Target sequence: MIAVHFKPTFVRQFKKLPSDLQDEVIEKIHEFKHSKNHKKLKVHKLRGALKNYYSFSIDYKNRIVFQYENNREVVFVYIGDHNIYR

Starting nanobody sequence: QVQLQESGGGLVQPGGSLRLSCAASGLIDSIFTVGWFRQAPGKEREFVAMIRLIIGVADYADSVKGRFTISRDNGKNTVYLQMDSLKPEDTAVYYCAASTNPRRPIRRVGDYDSWGQGTQVTVSS

Backbone model:
């Protein structure tokens, strides 16, 4: 199980989501913490300016961006529309 | 199965403070939300506060915003309700509750699967 920490900016973004999407985010974070589900989440490393970051999708529009602190700990830094980091 | 036990209730003067604790045991890894509800004599059990355990995000009834703070203990399976600036209107039996469902509305009594026995809070005028 992976320990997940949240930047204050992530928490503010989460609070602004519609309630149904908040519920889906909670479910996806739970899936993420249990390592057997990472392939289903399509976790992938970002490139370019964000090369030290990883992402996975919540739905067709919204993604979580995070960094590893170590092999068992991550920090979630952004949730929102995947177009923002193009 | 999840078991919940409240503690920390008591008698306090208006303007005083109390800290309630909700200790969880059993299948605690299945808990997504912990809530606090209260029930005054002759009234329905009403929502006070809740915390989504995974992300630590809290929500509050309007009547307690700015006065009550819900939190959880890192490394322990305990949720707290810090109650400051207490008023006679806050007098009630306080219940903690747990939900194992990530997708259910979290402000209603029916949204919660497990309940504690309750702890009395009395604010004497």
């Amino acid at each position: 199980m992976i320990a997940v920490h949240f930047k204050p900016t992530f928490v503010r973004q989460f609070k602004k989501l519609p309630s149904d999407l908040q519920d889906e985010v909670i479910e996806k974070i739970h899936e993420f913490k249990h390592s057997k589900n990472h392939k289903k989440l399509k976790v992938h490393k970002l490139r370019g300016a964000l090369k030290n970051y990883y992402s996975f999708s919540i739905d067709y529009k919204n993604r979580i961006v995070f960094q590893y602190e170590n092999n068992r700990e991550v920090v979630f830094v952004y949730i929102g529309d995947h177009n923002i980091y193009r | 199965q999840v078991q919940l036990q409240e503690s920390g209730g008591g008698l306090v003067q208006p303007g005083g403070s109390l800290r309630l604790s909700c200790a969880a045991s059993g299948l605690i890894d299945s808990i997504f939300t912990v809530g606090w509800f209260r029930q005054a004599p002759g009234k329905e059990r009403e929502f006070v506060a809740m915390i989504r355990l995974i992300i630590g995000v809290a929500d509050y009834a309007d009547s307690v915003k700015g006065r009550f703070t819900i939190s959880r203990d890192n490394g322990k399976n305990t949720v707290y309700l810090q109650m400051d600036s207490l008023k006679p209107e806050d007098t009630a039996v306080y219940y903690c509750a747990a939900s194992t469902n990530p997708r259910r509305p979290i402000r209603r009594v029916g949204d919660y699967d497990s309940w504690g026995q309750g702890t009395q809070v009395t604010v004497s005028s």

The target is a RelE/StbE family toxin, an mRNA interferase, from the Parcubacteria group. The site is largely helical, with a hydrophobic patch (F6, F10, F14, I26 and I29) bordered by K15, H30 and the acidic D23, E24 and E27. Numbering runs sequentially along each chain and follows no antibody scheme.

All structures and outcomes here come from computational prediction, so real binding may differ. Each candidate carries substitutions in the nanobody and is compared with the parent sequence, the best design up to that point.

## Candidate 1: I55Y and P102Y

In CDR2, I55 rests against the target's F6, F10, F14 and I26. In CDR3, P102 grazes the target's D23 and I26. What happens when both become tyrosine?

Prediction: The modelled interaction gets much weaker, and the parent stays. No reliable binding arrangement emerges. Tyrosine may be too bulky or polar for the patch, though either substitution could be responsible.

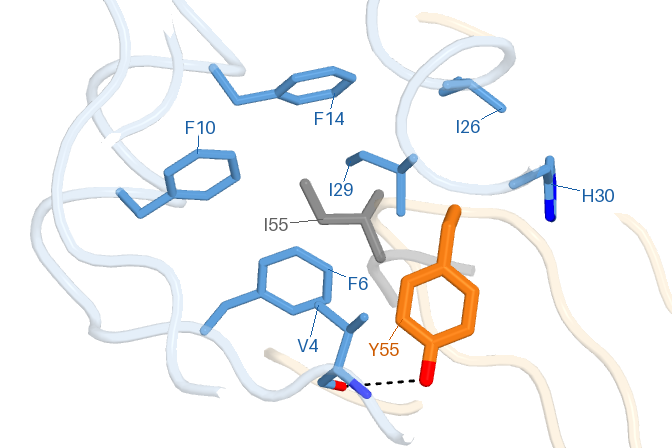
I55Y near the target's F6, F10, F14 and I26, with the old side chain gray, the new one orange and target residues blue. In every panel, a dashed line is a polar contact in that particular model; a bond that most other predictions lack is treated as absent in the text.

## Candidate 2: T33N

T33, in CDR1, makes no consistent contact with the target. Does asparagine here make a difference?

Prediction: The modelled interaction gets stronger, and this candidate becomes the parent sequence. N33 makes no consistent contact either, so the contacts do not explain the gain. An effect on loop shape is possible.

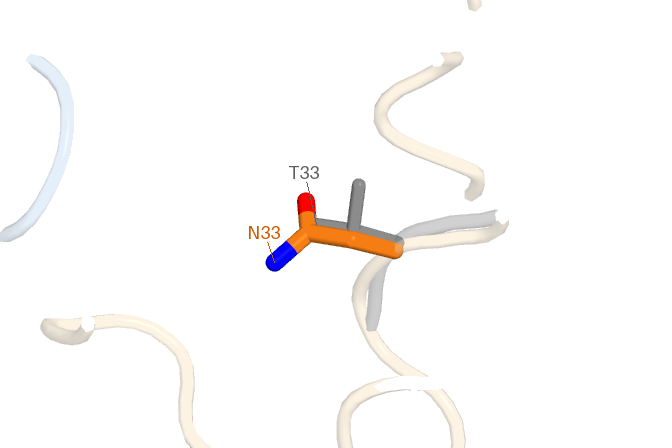
T33N, with no target residue near enough to be drawn.

## Candidate 3: P102A

In the new parent, P102 lies against the target's E27. What does replacing its rigid ring with a methyl group do?

Prediction: The modelled interaction is about unchanged, so the parent is kept. A102 touches the target's I26 instead, suggesting that the ring is dispensable.

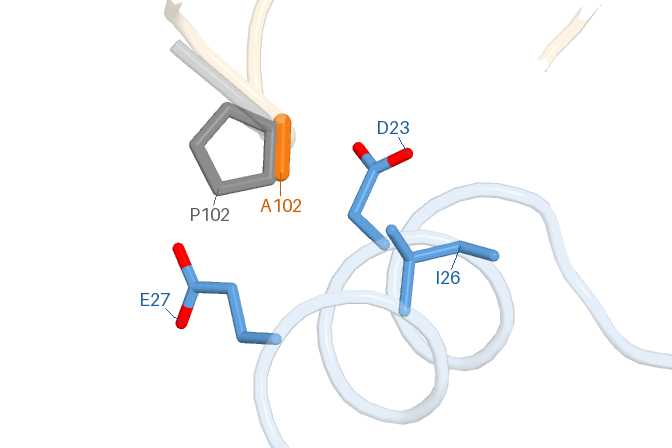
P102A beside the target's D23, I26 and E27.

## Candidate 4: R52K and I55L

R52, in CDR2, forms a salt bridge with the target's D23 and leans on its I26, while I55 sits on the hydrophobic patch. How do two chemically similar replacements fare?

Prediction: The modelled interaction becomes far weaker, and neither is kept. The nanobody cannot be placed with confidence. Lysine preserves charge and leucine hydrophobicity, so shape probably matters at one or both positions.

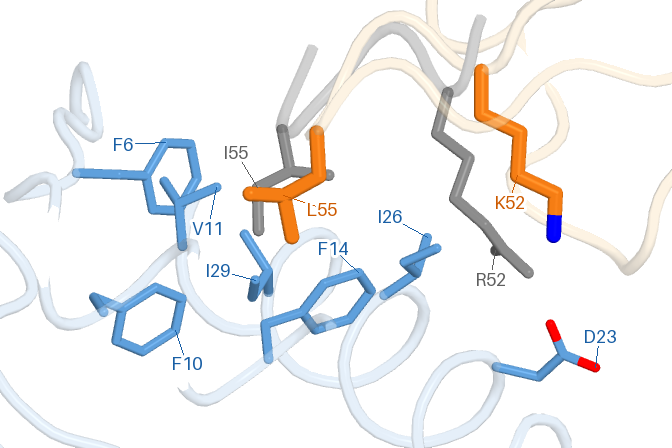
R52K and I55L with the target's F6, F10, F14, D23 and I26.

## Candidate 5: R52Y and R103Y

R52 pairs with the target's D23. R103, in CDR3, lies along the target's D23 and E24 and forms a salt bridge with E27. What follows from two tyrosines?

Prediction: A much weaker modelled interaction results, leaving the parent in place. The binding position is uncertain, plausibly because two positive charges facing an acidic surface are gone.

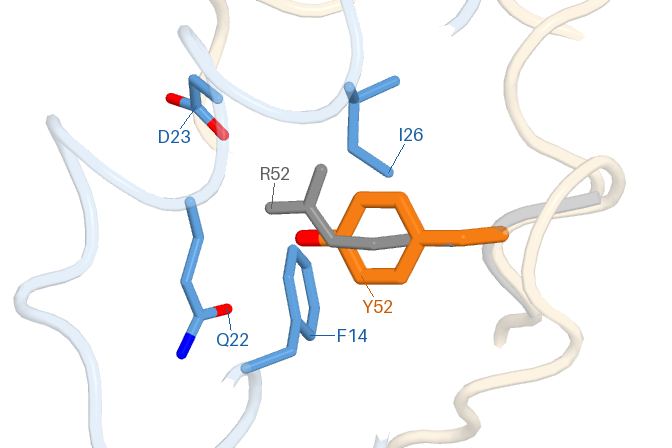
R52Y, overlaid on the parent's pose, near the target's F14, Q22, D23 and I26.

## Candidate 6: R52Y and R103S

The same arginines, partners of the target's D23 and E27, now become tyrosine and serine. How does this compare with the parent?

Prediction: The modelled interaction gets weaker, and the parent is retained. Y52 hydrogen-bonds to the target's D23 and touches F14, Q22 and I26, while S103 only brushes E27.

Other contacts shift too. The nanobody's R107 pairs with target D23, I55 reaches target V11 and P102 reaches target H30. Meanwhile, F32 and I55 lose target I26, and I54 loses target I29. The new contacts may partly offset the lost salt bridges.

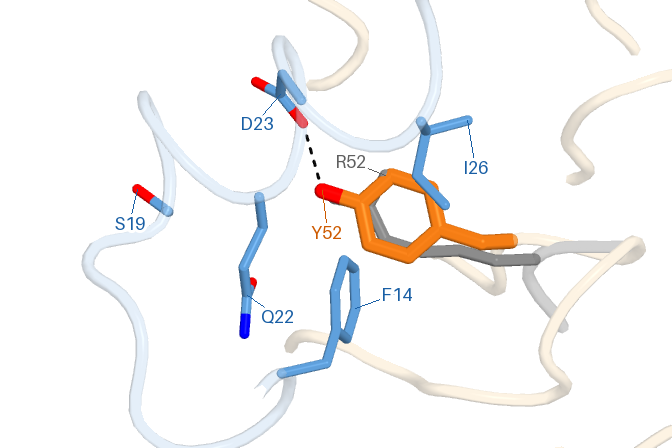
R52Y among the target's F14, S19, Q22, D23 and I26.

## Candidate 7: R52F and V57M

R52 meets the target's D23 and I26, and V57, also in CDR2, touches the target's F14 and K15. What do phenylalanine and methionine do here?

Prediction: The modelled interaction weakens sharply, so both are dropped. No dependable placement is found. Phenylalanine cannot form the salt bridge, a likely cost, and methionine's own effect is unknown.

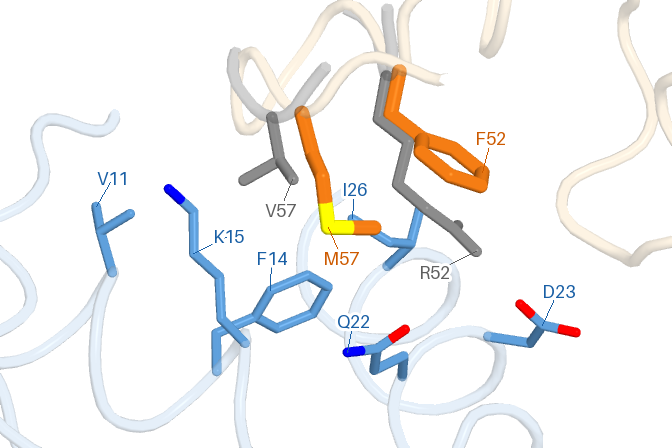
R52F and V57M near the target's F14, K15, D23 and I26.

## Candidate 8: R103N

R103 runs past the target's D23 and E24 and pairs with E27. What is the effect of a shorter, neutral amide?

Prediction: This substitution alone makes the modelled interaction much weaker, and it is discarded. N103 scarcely reaches the target's E27, and the nanobody's P102 loses that contact too. Arginine's length and charge both appear to suit this acidic stretch.

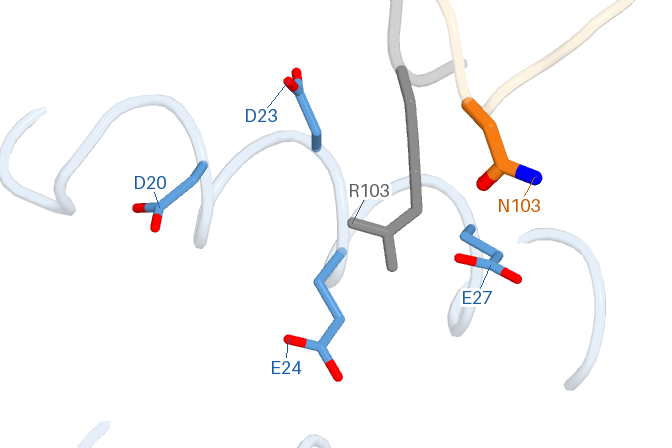
R103N with the target's D20, D23, E24 and E27.

## Candidate 9: R52H and I55L

R52 touches the target's D23 and I26, and I55 its hydrophobic patch. How does histidine combine with leucine?

Prediction: The modelled interaction is far weaker, and the parent stands. The complex has no well-defined arrangement. Short, mostly neutral histidine is probably a poor partner for the target's D23, but leucine may share the blame.

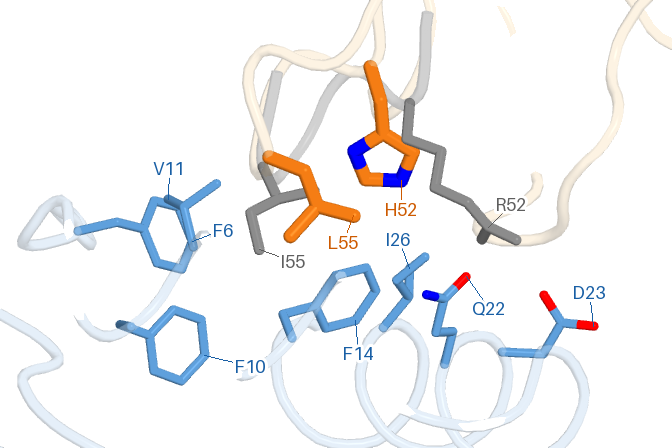
R52H and I55L near the target's F6, F10, F14, D23 and I26.

## Candidate 10: F32V and I55Q

F32, in CDR1, lies against the target's I26 and H30, and I55 against its F6, F10, F14 and I26. What happens when one shrinks and the other turns polar?

Prediction: Together they greatly weaken the modelled interaction and are set aside. The nanobody's position becomes uncertain. Both substitutions reduce nonpolar surface, a likely cause, though their effects cannot be separated.

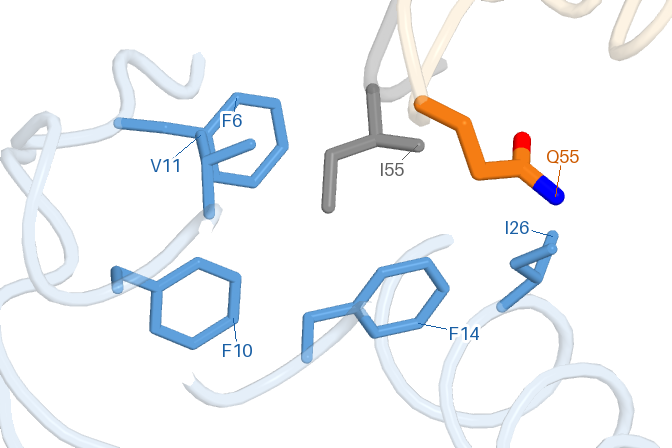
I55Q facing the target's F6, F10, V11, F14 and I26.

## Candidate 11: I55V and R103H

I55 contacts the target's hydrophobic patch, and R103 its acidic stretch. What comes of shortening both?

Prediction: The parent is kept, as the modelled interaction gets much weaker. V55 still touches the target's F6, F14 and I26 but misses F10. H103 makes only a hydrogen bond to target E27. Given candidate 8, losing the arginine could explain much of this.

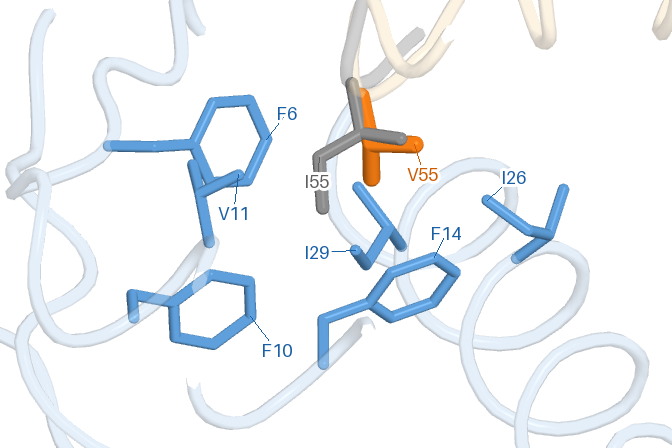
I55V with the target's F6, F10, F14 and I26.

## Candidate 12: D29E and I55Y

The nanobody's D29, in CDR1, lightly touches the target's M1 and H30, while I55 occupies the hydrophobic patch. How do a longer acid and an aromatic ring fare?

Prediction: The modelled interaction turns far weaker, and neither is carried forward. No trustworthy arrangement appears. Tyrosine at 55, shared with candidate 1, is the likelier cause, although it is never tested alone.

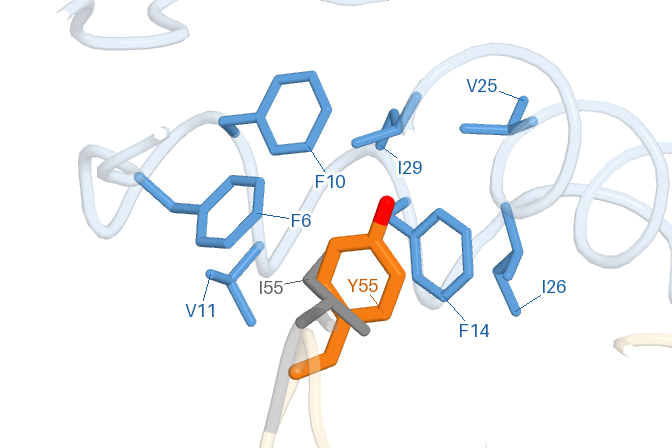
I55Y near the target's F6, F10, F14, I26 and I29.

## Candidate 13: I55D

I55 is surrounded by the target's F6, F10, F14 and I26. What does aspartate do there?

Prediction: It makes the modelled interaction much weaker, and the parent remains. The nanobody has no convincing placement, probably because burying a charge among nonpolar side chains costs hydration without offering a partner.

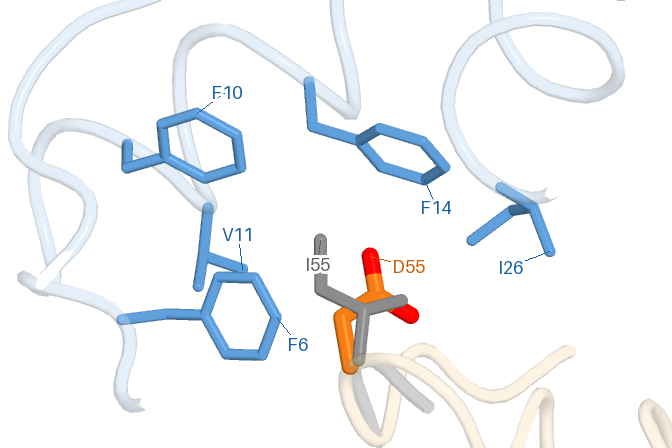
I55D, overlaid on the parent's pose, near the target's F6, F10, F14 and I26.

## Candidate 14: P102A and I106R

P102 touches the target's E27, and I106, also in CDR3, has no consistent target contact. What do alanine and arginine bring?

Prediction: The modelled interaction strengthens, and both substitutions join T33N in a new parent sequence. A102 keeps the contact with target E27, R106 forms a salt bridge with target D23, and the nanobody's D29 gains a backbone hydrogen bond to target H30. Since P102A alone changes little, the added salt bridge is the likely source of the gain.

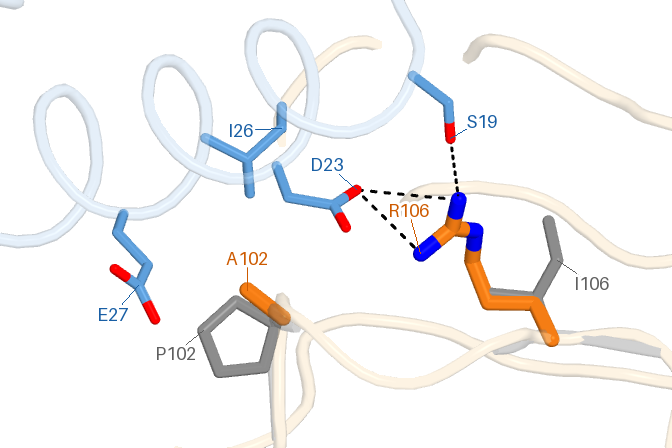
P102A and I106R with the target's S19, D23, I26 and E27.

## Candidate 15: F32H

F32 rests on the target's I26 and H30. What changes with a smaller, more polar ring?

Prediction: The modelled interaction gets weaker, so phenylalanine stays. H32 keeps target H30 but loses I26, which R52 now touches. The nanobody's D29 loses its hydrogen bond, and A102 its contact with target E27. Phenylalanine seems better suited to covering the nonpolar I26.

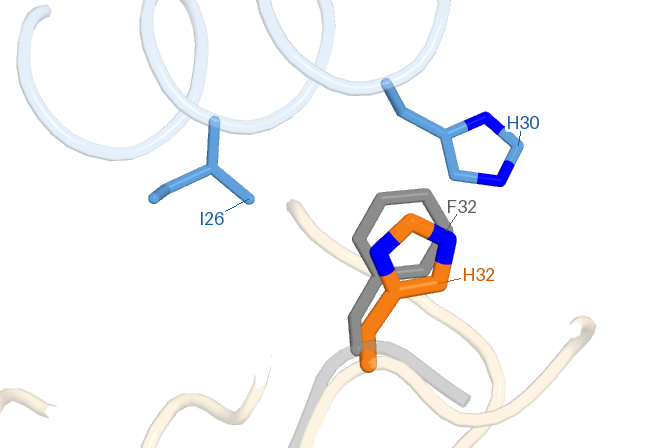
F32H beside the target's I26 and H30.

## Candidate 16: D29I

The nanobody's D29 makes a backbone hydrogen bond with the target's H30. What happens with isoleucine?

Prediction: A weaker modelled interaction follows, and the substitution is dropped. The isoleucine touches target M1, but the hydrogen bond disappears and R103 loses its close packing with target E27. Because the bond involves backbone, a shift in the loop may be responsible.

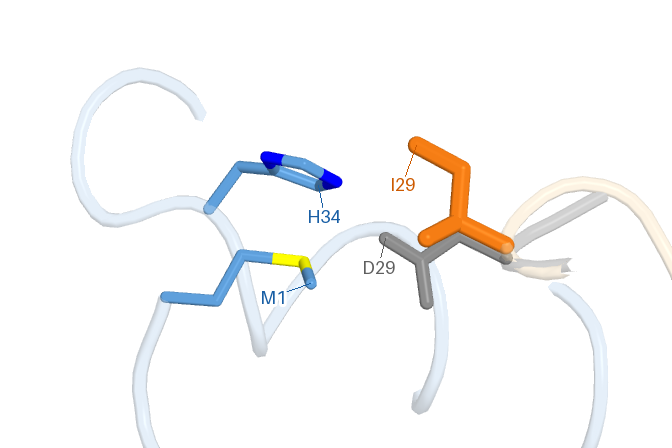
D29I near the target's M1 and H34.

## Candidate 17: L53S and R106T

L53, in CDR2, has no consistent target contact, while R106 pairs with the target's D23. How do two small hydroxyl side chains fare?

Prediction: The modelled interaction weakens greatly, and the parent is retained. Neither new residue makes steady contact. R52 gains target I26, but I54 loses it, and R103 loses target E24. The missing salt bridge is a likely cause, though L53S may also disturb CDR2.

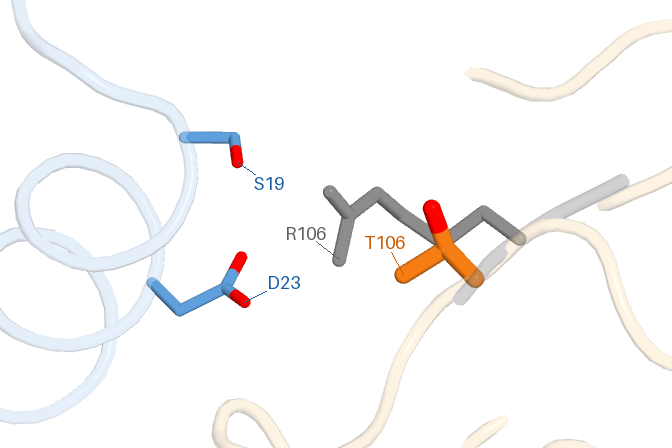
R106T with the target's S19 and D23.

## Candidate 18: N101S and R108T

Neither N101 nor R108, both in CDR3, consistently touches the target. Do serine and threonine change anything?

Prediction: The modelled interaction stays much the same, and the parent is kept. Neither new residue makes steady contact, while A102 gains target I26 and R103 loses target E24. Positive charge seems to matter less where it has no acidic partner.

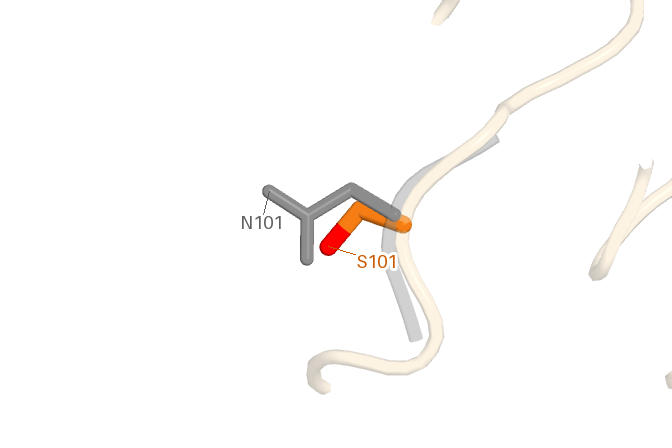
N101S, with no target residue near enough to be drawn.

## What the target wants

The best design is candidate 14, carrying T33N, P102A and I106R. Its modelled interaction is much stronger than that of the starting nanobody, and its interface is predicted with confidence.

Final sequence: QVQLQESGGGLVQPGGSLRLSCAASGLIDSIFNVGWFRQAPGKEREFVAMIRLIIGVADYADSVKGRFTISRDNGKNTVYLQMDSLKPEDTAVYYCAASTNARRPRRRVGDYDSWGQGTQVTVSS

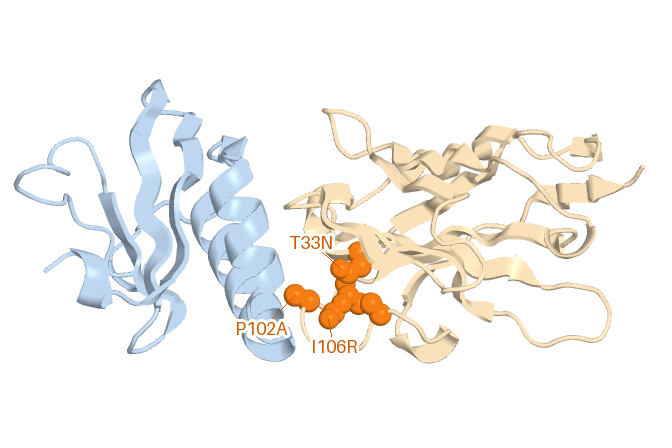
The final complex, with the target pale blue, the nanobody pale orange and side chains that differ from the start as orange spheres.

The predictions favor a nonpolar center. The nanobody's I55 meets the target's F6, F10, F14 and I26, and F32 covers the target's I26 and H30. Alongside them, I54 touches target I26, I29 and H30, and V57 touches target F14 and K15, though neither is varied alone.

At the acidic edge, they favor long, positive side chains: R52 and R106 for the target's D23, and R103 for its E27. They also favor aspartate over isoleucine at nanobody position 29 and, for unclear reasons, asparagine at 33. Position 102 accepts proline or alanine, and 101 and 108 tolerate the small polar residues tried.

The changes to avoid, on these predictions, are a negative charge at 55, a more polar ring at 32 and loss of the paired arginines. Every candidate altering R52 or I55 has a weaker modelled interaction, even with similar residues, although only I55D isolates either position.